How does a protein take hold of a surface that is oily in one place and charged in the next? This site, on a Panacea domain-containing protein from Synergistales, sets helices rich in aromatic and aliphatic side chains beside a strand and loops bearing acidic ones. Our binder, a nanobody, must cover the nonpolar parts without stranding the polar groups. Every complex here is a computed model, and every binding outcome is a prediction drawn from such models, with nothing measured.

The target sequence: MASVLDVAKYILEKCGPLSAMKLQKLVYYSQAWSLVWDDEPLFDEEIEAWANGPVVRQLYEVHKGKFKVDSDMIDGRSDVLTKDQRETIDAVCEFYSKKNAKSSAT

The starting nanobody: QVQLQESGGGLVQAGGSLRLSCAASGNIFDDSVFGWYRQAPGKERELVAGILFDDLIKYADSVKGRFTISRDNAKNTVYLQMNSLKPEDTAVYYCAVVAFSGGEPTTLTRYWGQGTQVTVSS

The predicted pose of the binder on its target:
């Protein structure tokens, strides 16, 4: 089972540096899409609904207090992700690049 | 809590069409992921279509070109338009959503509808 840090590292390698909010959103969308489409989670860490959007605490501890996040800040391994898991994340990232990071569930 | 209510099932002749609806109650936003599934007697439940927002969409190969998933965020409703129906499409159809639970604290939760029967006669 991959960790949220493995997923976040892959997202940042693919997309380049991101705001913390956008990274947390992409992690959330990737997990939700995997649960529906693949009927399996990408990672076991829980996603919580915070006032400003979805947050995984383990990832928050890496980026708290920082404006931007890049892959070098993440202690994860993107090479543990399967081809199917990478395809799921890729689809979410491509789609989300056309959207704004404004909206979240509250 | 999020609740899902499916409707639109019924009996239809092969080649016909049906439109399924899945109305969500509770706080469902355009960033929730929905899916339509189906389960025929004696078979495993299978994914039919998934949607994130209104434009990241994927279909099972068996329905591609015949079924269309869409959503109306103003009504908190997801649709499955089923055209060119075949007897092998006969199943109970289920809607699902991944959304945050109500209450304190809130966490990401998977919700299922009760199902609606679709029967396609030859």
């Amino acid at each position: 089972m991959a960790s949220v840090l493995d997923v976040a590292k892959y997202i940042l390698e693919k997309c380049g540096p991101l705001s913390a909010m956008k990274l947390q959103k992409l992690v959330y969308y990737s997990q939700a899409w995997s649960l529906v489409w693949d009927d399996e989670p990408l990672f076991d860490e829980e996603i919580e609904a915070w006032a400003n959007g979805p947050v995984v605490r383990q990832l928050y501890e890496v980026h708290k207090g920082k404006f931007k996040v890049d892959s070098d800040m993440i202690d994860g391994r993107s090479d543990v992700l399967t081809k199917d898991q990478r395809e799921t994340i890729d689809a979410v990232c491509e789609f989300y690049s056309k959207k704004n990071a404004k909206s979240s569930a509250t | 809590q999020v609740q899902l209510q499916e409707s639109g099932g019924g009996l239809v002749q092969a080649g016909g069409s049906l439109r399924l609806s899945c109305a969500a109650s509770g706080n469902i936003f355009d960033d929730s992921v929905f899916g339509w599934y189906r389960q025929a007697p004696g078979k495993e439940r299978e994914l039919v279509a998934g949607i994130l927002f209104d434009d990241l969409i994927k279909y099972a190969d068996s329905v591609k070109g015949r079924f269309t998933i869409s959503r109306d965020n103003a009504k908190n409703t997801v649709y499955l338009q089923m055209n060119s129906l075949k007897p092998e499409d006969t199943a109970v159809y289920y809607c699902a959503v991944v959304a945050f639970s109500g209450g304190e604290p809130t966490t990401l939760t998977r919700y299922w509808g009760q199902g609606t029967q679709v029967t396609v006669s030859s």

Numbering runs sequentially along each chain, without an antibody scheme. At the outset, the binder's CDR1, CDR2 and framework lie against the target helices, while its CDR3 reaches toward the strand around target Ala49. Each mutant is built on the current lead and compared with it.

What happens with G50Y in CDR2 and V98M in CDR3? The predicted effect is strongly negative. Binder Gly50 only grazes target Trp33 and Trp37, whereas the tyrosine rests on Val36. At binder position 98, methionine keeps target Leu35 but trades Ala32 for Val36. Both larger side chains converge on one target valine, which suggests crowding, and the starting design remains the current lead.

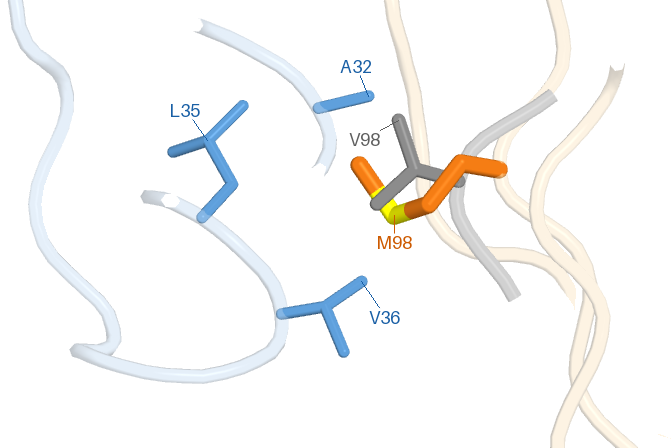
V98M near target Ala32, Leu35 and Val36, with the old side chain gray, the new one orange and target residues blue, as in all close-ups. The close-ups each come from a single predicted structure, whose polar contacts are dashed; the text follows the consensus of the predictions, so the two can differ.

How does CDR3 respond to S101G/T107L? This mutant is predicted to bind better and becomes the current lead. Binder residue 101 has no lasting contact in either form, but Leu107 settles against target Glu46, which threonine only brushed. Nearby, binder Thr106 gains a backbone hydrogen bond with target Ala49, and binder Pro105 meets target Glu48. The loop seems to sit better along the strand, though either substitution could be responsible.

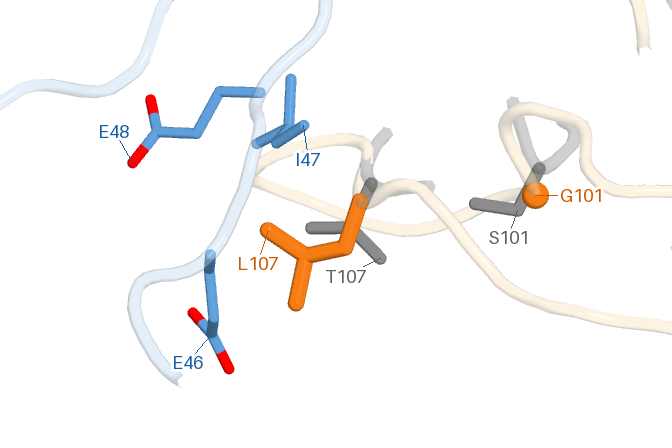
T107L and S101G, with target Glu46, Ile47 and Glu48.

Now what about G35K in CDR1 with K58L in CDR2? The modelled interaction gets weaker. Where glycine hardly reached target Val36, binder Lys35 lies against it, hydrogen-bonds to the backbone of target Leu35 and forms a salt bridge with Asp39. However, binder Leu58 keeps only Trp37 of the target tryptophans that lysine covered, and binder Asp31 and Val33 lose helix contacts. The new bonds may come at the price of a poorer overall fit.

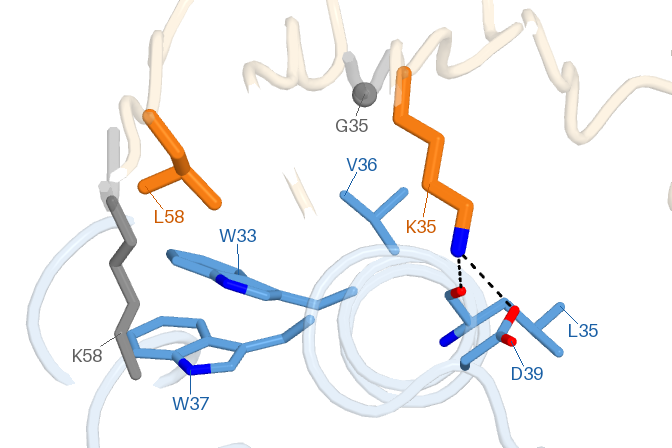
G35K and K58L, with target Trp33, Leu35, Val36, Trp37 and Asp39.

Suppose position 35 takes an acid, in G35D/L107F? The pair is predicted to destabilize the complex greatly. Binder Asp35 presses on target Val36 without gaining a salt bridge, and burying an unpaired carboxylate is usually costly. Binder Phe107 extends from target Glu46 to Glu48, while binder Pro105 loses its hold on Glu48, perhaps displaced by the ring.

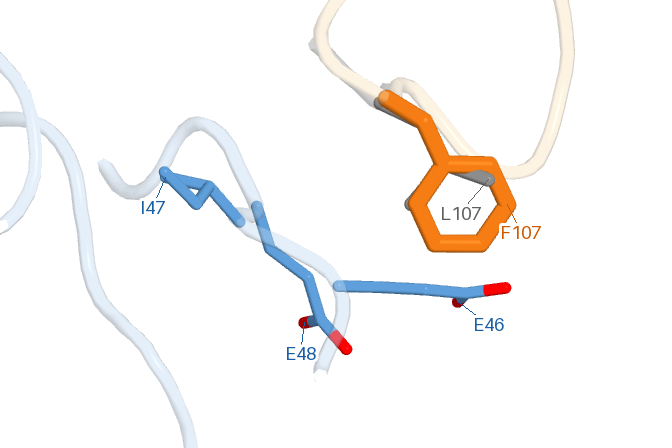
L107F, with target Glu46, Ile47 and Glu48.

What if CDR3 gives up side chains, in P105G/T106G? The predicted effect is positive, and this becomes the current lead. Binder residue 105 stops leaning on target Glu48 and makes a backbone hydrogen bond with Ala49, while binder residue 106 loses its packing against Ala49 but keeps its backbone bond. Glycine has the amide hydrogen that proline lacks and can adopt more backbone angles, which may help the loop meet the strand.

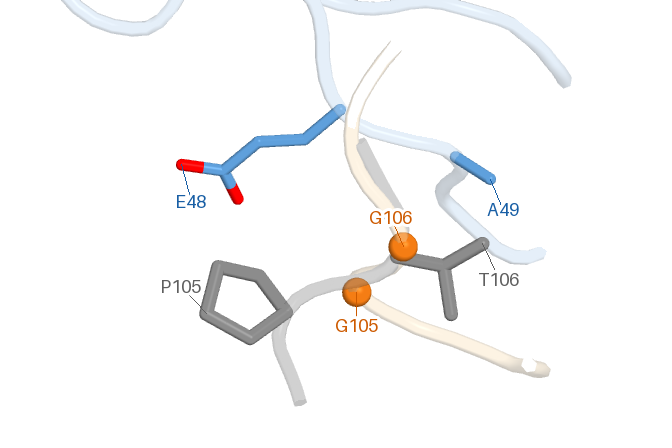
T106G and P105G, with target Glu48 and Ala49.

Does E104P/T109Y, also in CDR3, make a difference? Predicted binding is essentially unchanged, so the current lead stays. Binder Glu104 only skims target Ala49 and Ala51, and proline skims just Ala49. Neither threonine nor tyrosine at binder position 109 finds a steady partner, so little is gained or lost.

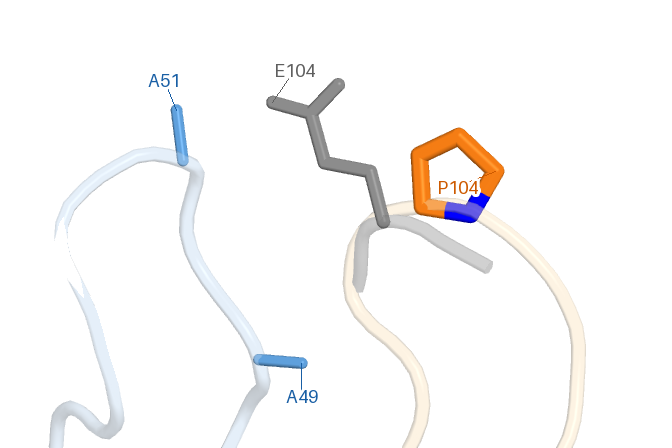
E104P, with target Ala49 and Ala51.

How do leucines fare in CDR2, with G50L/F53L? The mutant is predicted to bind worse. Binder Leu50 fills in against target Trp33, Val36 and Trp37, while binder Leu53 keeps target Phe95 and Lys99 but lets go of Tyr29. Binder Leu56 also leaves target Ala91 and Val92. A side chain at position 50 may prop the loop away from contacts it already had.

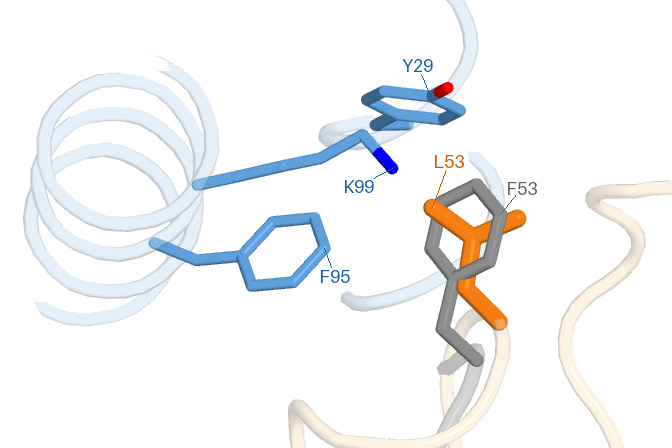
F53L, with target Tyr29, Phe95 and Lys99.

What follows from Y59R in CDR2 and G103V in CDR3? The modelled interaction weakens. Binder residue 59 remains at the fringe of target Trp37, and binder residue 103 loses its faint touch on target Ala49. Elsewhere, the salt bridge from binder Asp55 to target Lys99 disappears, and binder Leu56 leaves target Ala91. The substituted residues' own contacts do not explain the result.

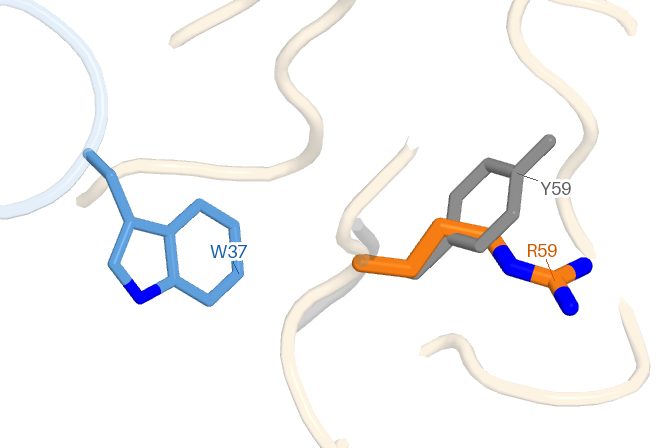
Y59R, with target Trp37.

What about V33A in CDR1 alongside L107I in CDR3? The predicted effect is neutral, and neither is kept. Binder Ala33 retains target Ala32 and Val36 but falls short of Trp33, and the binder's framework loses some packing on Val36. Binder Ile107 holds target Glu46 and adds Glu48. The changes may offset each other, or each may matter little.

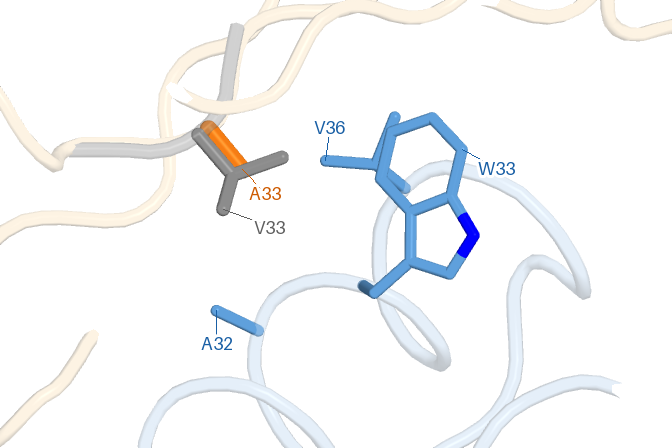
V33A, with target Ala32, Trp33 and Val36.

And L56V in CDR2 with G106E in CDR3? These are predicted to destabilize the complex. Binder Leu56 spans target Trp33, Ala91, Val92 and Phe95, but the shorter valine reaches only Phe95. Binder Glu106 preserves the backbone bond to target Ala49 and adds no contact, and binder Asp55 loses target Phe95 and Lys99. The uncovered hydrophobic patch is a plausible cause.

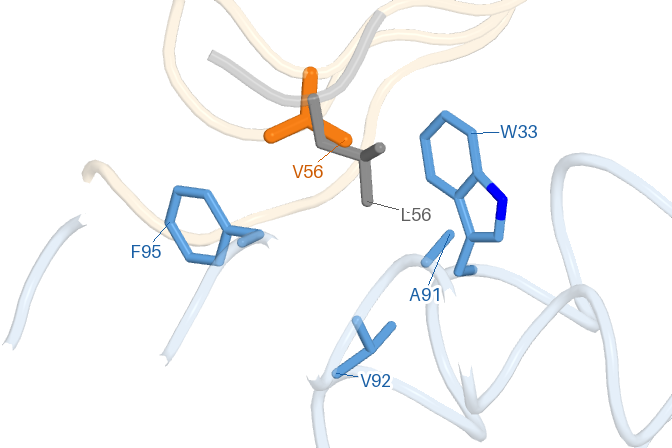
L56V, with target Trp33, Ala91, Val92 and Phe95.

What if threonine returns to CDR3 and CDR1 gains a glycine, in S32G/G106T? The predicted effect is negative. Binder residue 32 still scarcely meets target Tyr28, and binder residue 106 still bonds to the Ala49 backbone. The losses lie elsewhere, including salt bridges from binder Arg45 to target Asp39 and binder Asp55 to target Lys99. Local contacts give no clear reason.

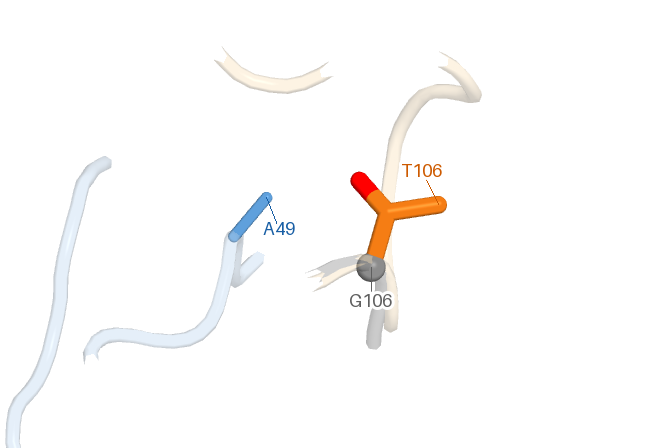
G106T, with target Ala49.

Where does S32Q take us when paired with R110G in CDR3? The modelled interaction gets much weaker. Binder Gln32 is as peripheral to target Tyr28 as serine was. Binder Arg110, however, forms a salt bridge with target Asp39 and a hydrogen bond to the Leu35 backbone, and glycine replaces neither. Binder Arg45 loses Asp39 too, so abandoning this acid probably accounts for much of the drop.

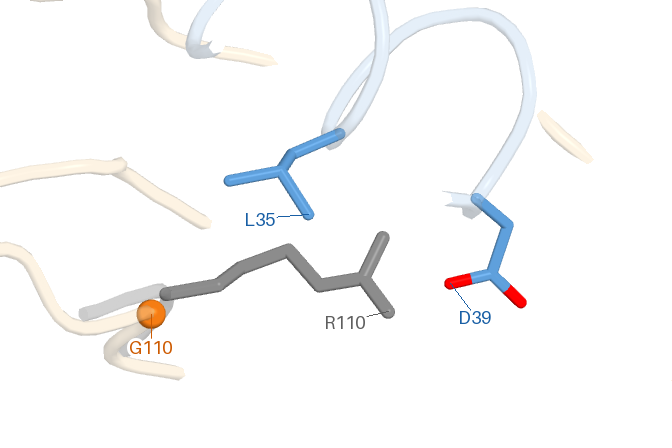
R110G, with target Leu35 and Asp39.

What do Y59F in CDR2 and L108Y in CDR3 do? Together they are predicted to bind worse. Binder residue 59 stays marginal to target Trp37. Binder Tyr108 keeps leucine's contacts with target Tyr28 and Ile47 and spreads onto Glu48, Ala49 and Pro54. Binder Phe100 already covers that surface and now loses target Tyr28, so the rings may be competing for space.

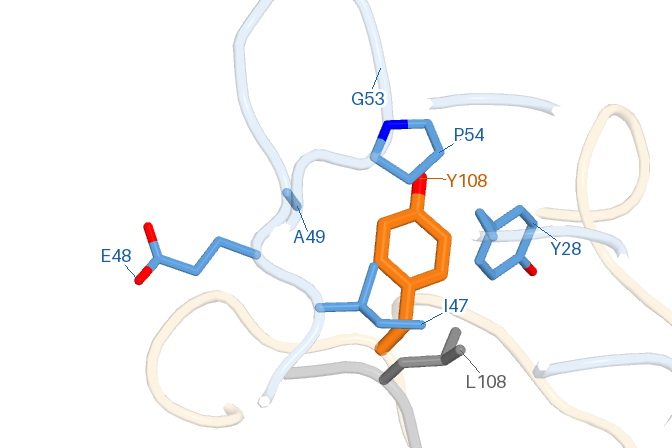
L108Y, with target Tyr28, Ile47, Glu48, Ala49, Gly53 and Pro54.

How about F53G in CDR2 with T109R in CDR3? The pair is predicted to stabilize the complex and becomes the current lead. Binder position 53 gives up its packing on target Tyr29, Phe95 and Lys99, leaving only a trace of contact with Phe95. Meanwhile, binder Arg109 forms a salt bridge with target Glu46, which neither threonine nor tyrosine could do. That pairing is an appealing explanation, although the glycine may also contribute.

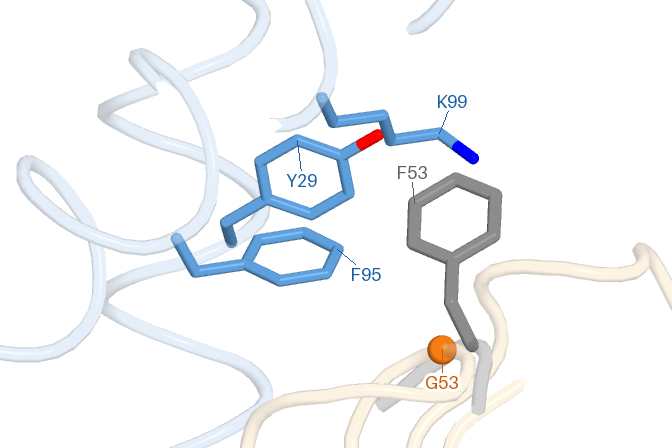
F53G, with target Tyr29, Phe95 and Lys99.

What does V33A do in a different pairing, with K58N? The modelled interaction is about as strong as before, so the current lead stands. Binder Ala33 again loses target Trp33, while binder Asn58 lies against Trp33 and Trp37 just as lysine did. Position 58 apparently does not require a positive charge.

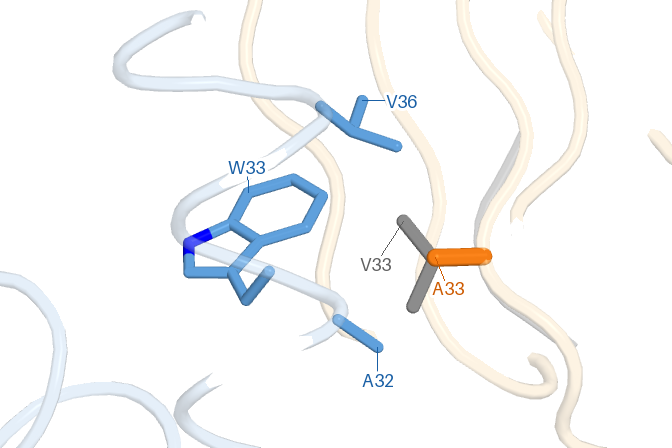
V33A, with target Ala32, Trp33 and Val36.

What comes of F34H in CDR1 and V98W in CDR3? The mutant is predicted to bind far worse. Binder residue 34 hardly meets target Val36 in either form. Binder Trp98, like methionine earlier, trades target Ala32 for Val36, and here binder Arg45 loses target Asp39 while binder Arg110 loses the target Leu35 backbone. Both results suggest limited room at position 98, although the histidine could also disturb the fold.

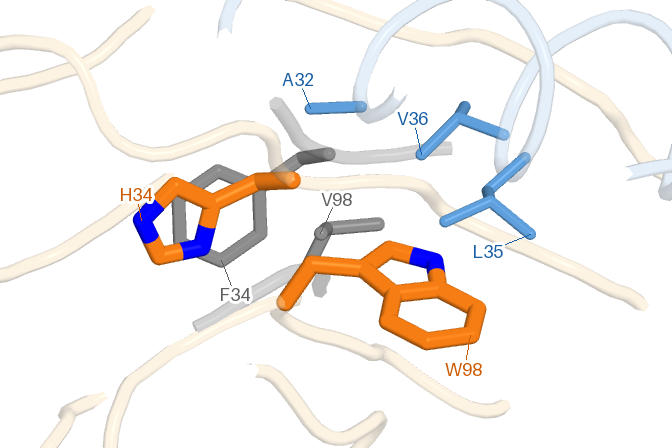
V98W and F34H, with target Ala32, Leu35 and Val36.

How does CDR1 take V33I/G35R? The predicted effect is severely negative. Binder Ile33 meets the same target residues as valine, and binder Arg35, like lysine before it, engages target Leu35, Val36 and Asp39. Yet binder Tyr37 and Arg110 lose their hydrogen bonds to the target backbone. Every mutant that replaces Gly35 fares worse, whatever the charge, which points to a lack of space, though each also carries another substitution.

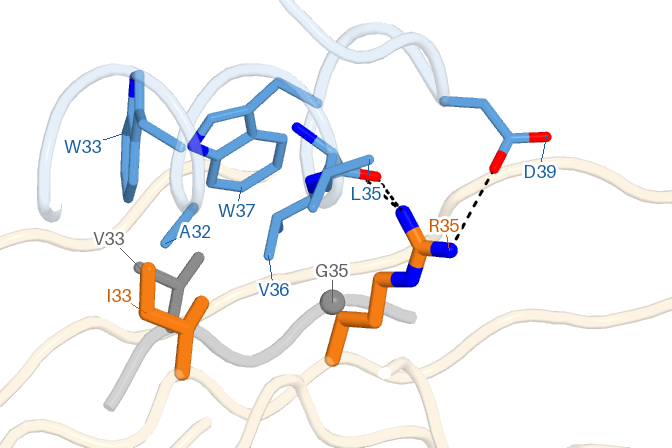
V33I and G35R, with target Ala32, Trp33, Leu35, Val36, Trp37 and Asp39.

What do we get from K58F/G106K? Modelled binding weakens. Binder Phe58 covers target Trp33 and Trp37 as lysine did, and binder Lys106 keeps the backbone bond to target Ala49, but its neighbor Gly105 loses its own. A side chain at position 106 may hinder the loop's approach, which would fit the glutamate and threonine mutants too.

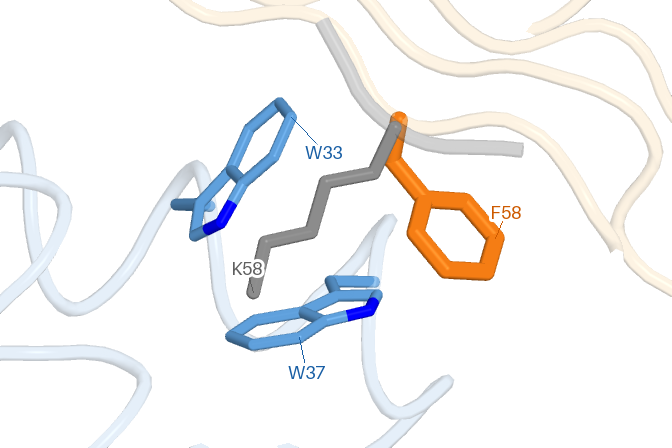
K58F, with target Trp33 and Trp37.

The best design overall therefore carries S101G/T107L, P105G/T106G and F53G/T109R. It is predicted to bind far better than the starting nanobody, with a confidently modelled interface.

Its sequence: QVQLQESGGGLVQAGGSLRLSCAASGNIFDDSVFGWYRQAPGKERELVAGILGDDLIKYADSVKGRFTISRDNAKNTVYLQMNSLKPEDTAVYYCAVVAFGGGEGGLLRRYWGQGTQVTVSS

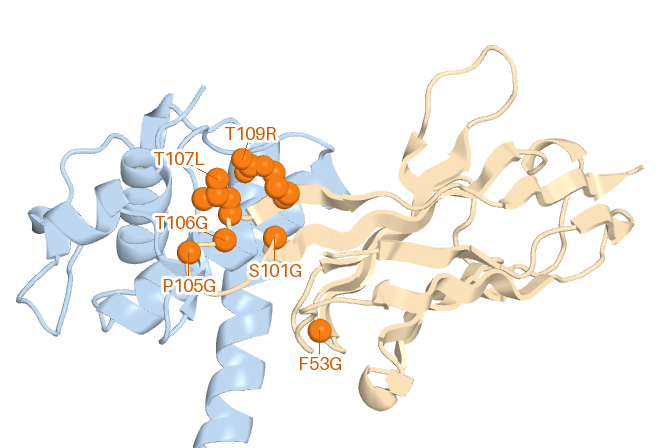
The whole final complex, with the target pale blue, the binder pale orange and side chains that differ from the start as orange spheres.

So what does this target want? On its helices, the predictions favor closely fitted nonpolar side chains: binder Leu52 and Leu56 around target Trp33 and Phe95, Leu47 on Val36 and Trp37, and a compact Val98 on Ala32 and Leu35. Binder Phe100 and Leu108 cover target Tyr28 and Ile47. Along the strand, they favor glycines at binder positions 105 and 106, bonding backbone to backbone with target Ala49, followed by leucine or isoleucine at 107. Around the edge, they favor complementary charges: binder Asp31 with target Lys25, binder Arg109 with target Glu46, and binder Arg45 and Arg110 with target Asp39.

Because substitutions come in pairs, individual preferences remain inferences. Binder position 33 seems to accept valine or alanine, position 58 lysine or asparagine, and position 53 appears not to need a ring. The predictions argue against filling binder Gly35 or Gly50, enlarging Val98 or Leu108, shortening Leu56, restoring a side chain at 106, or removing Arg110. Above all, they favor new contacts that leave the neighboring ones in place.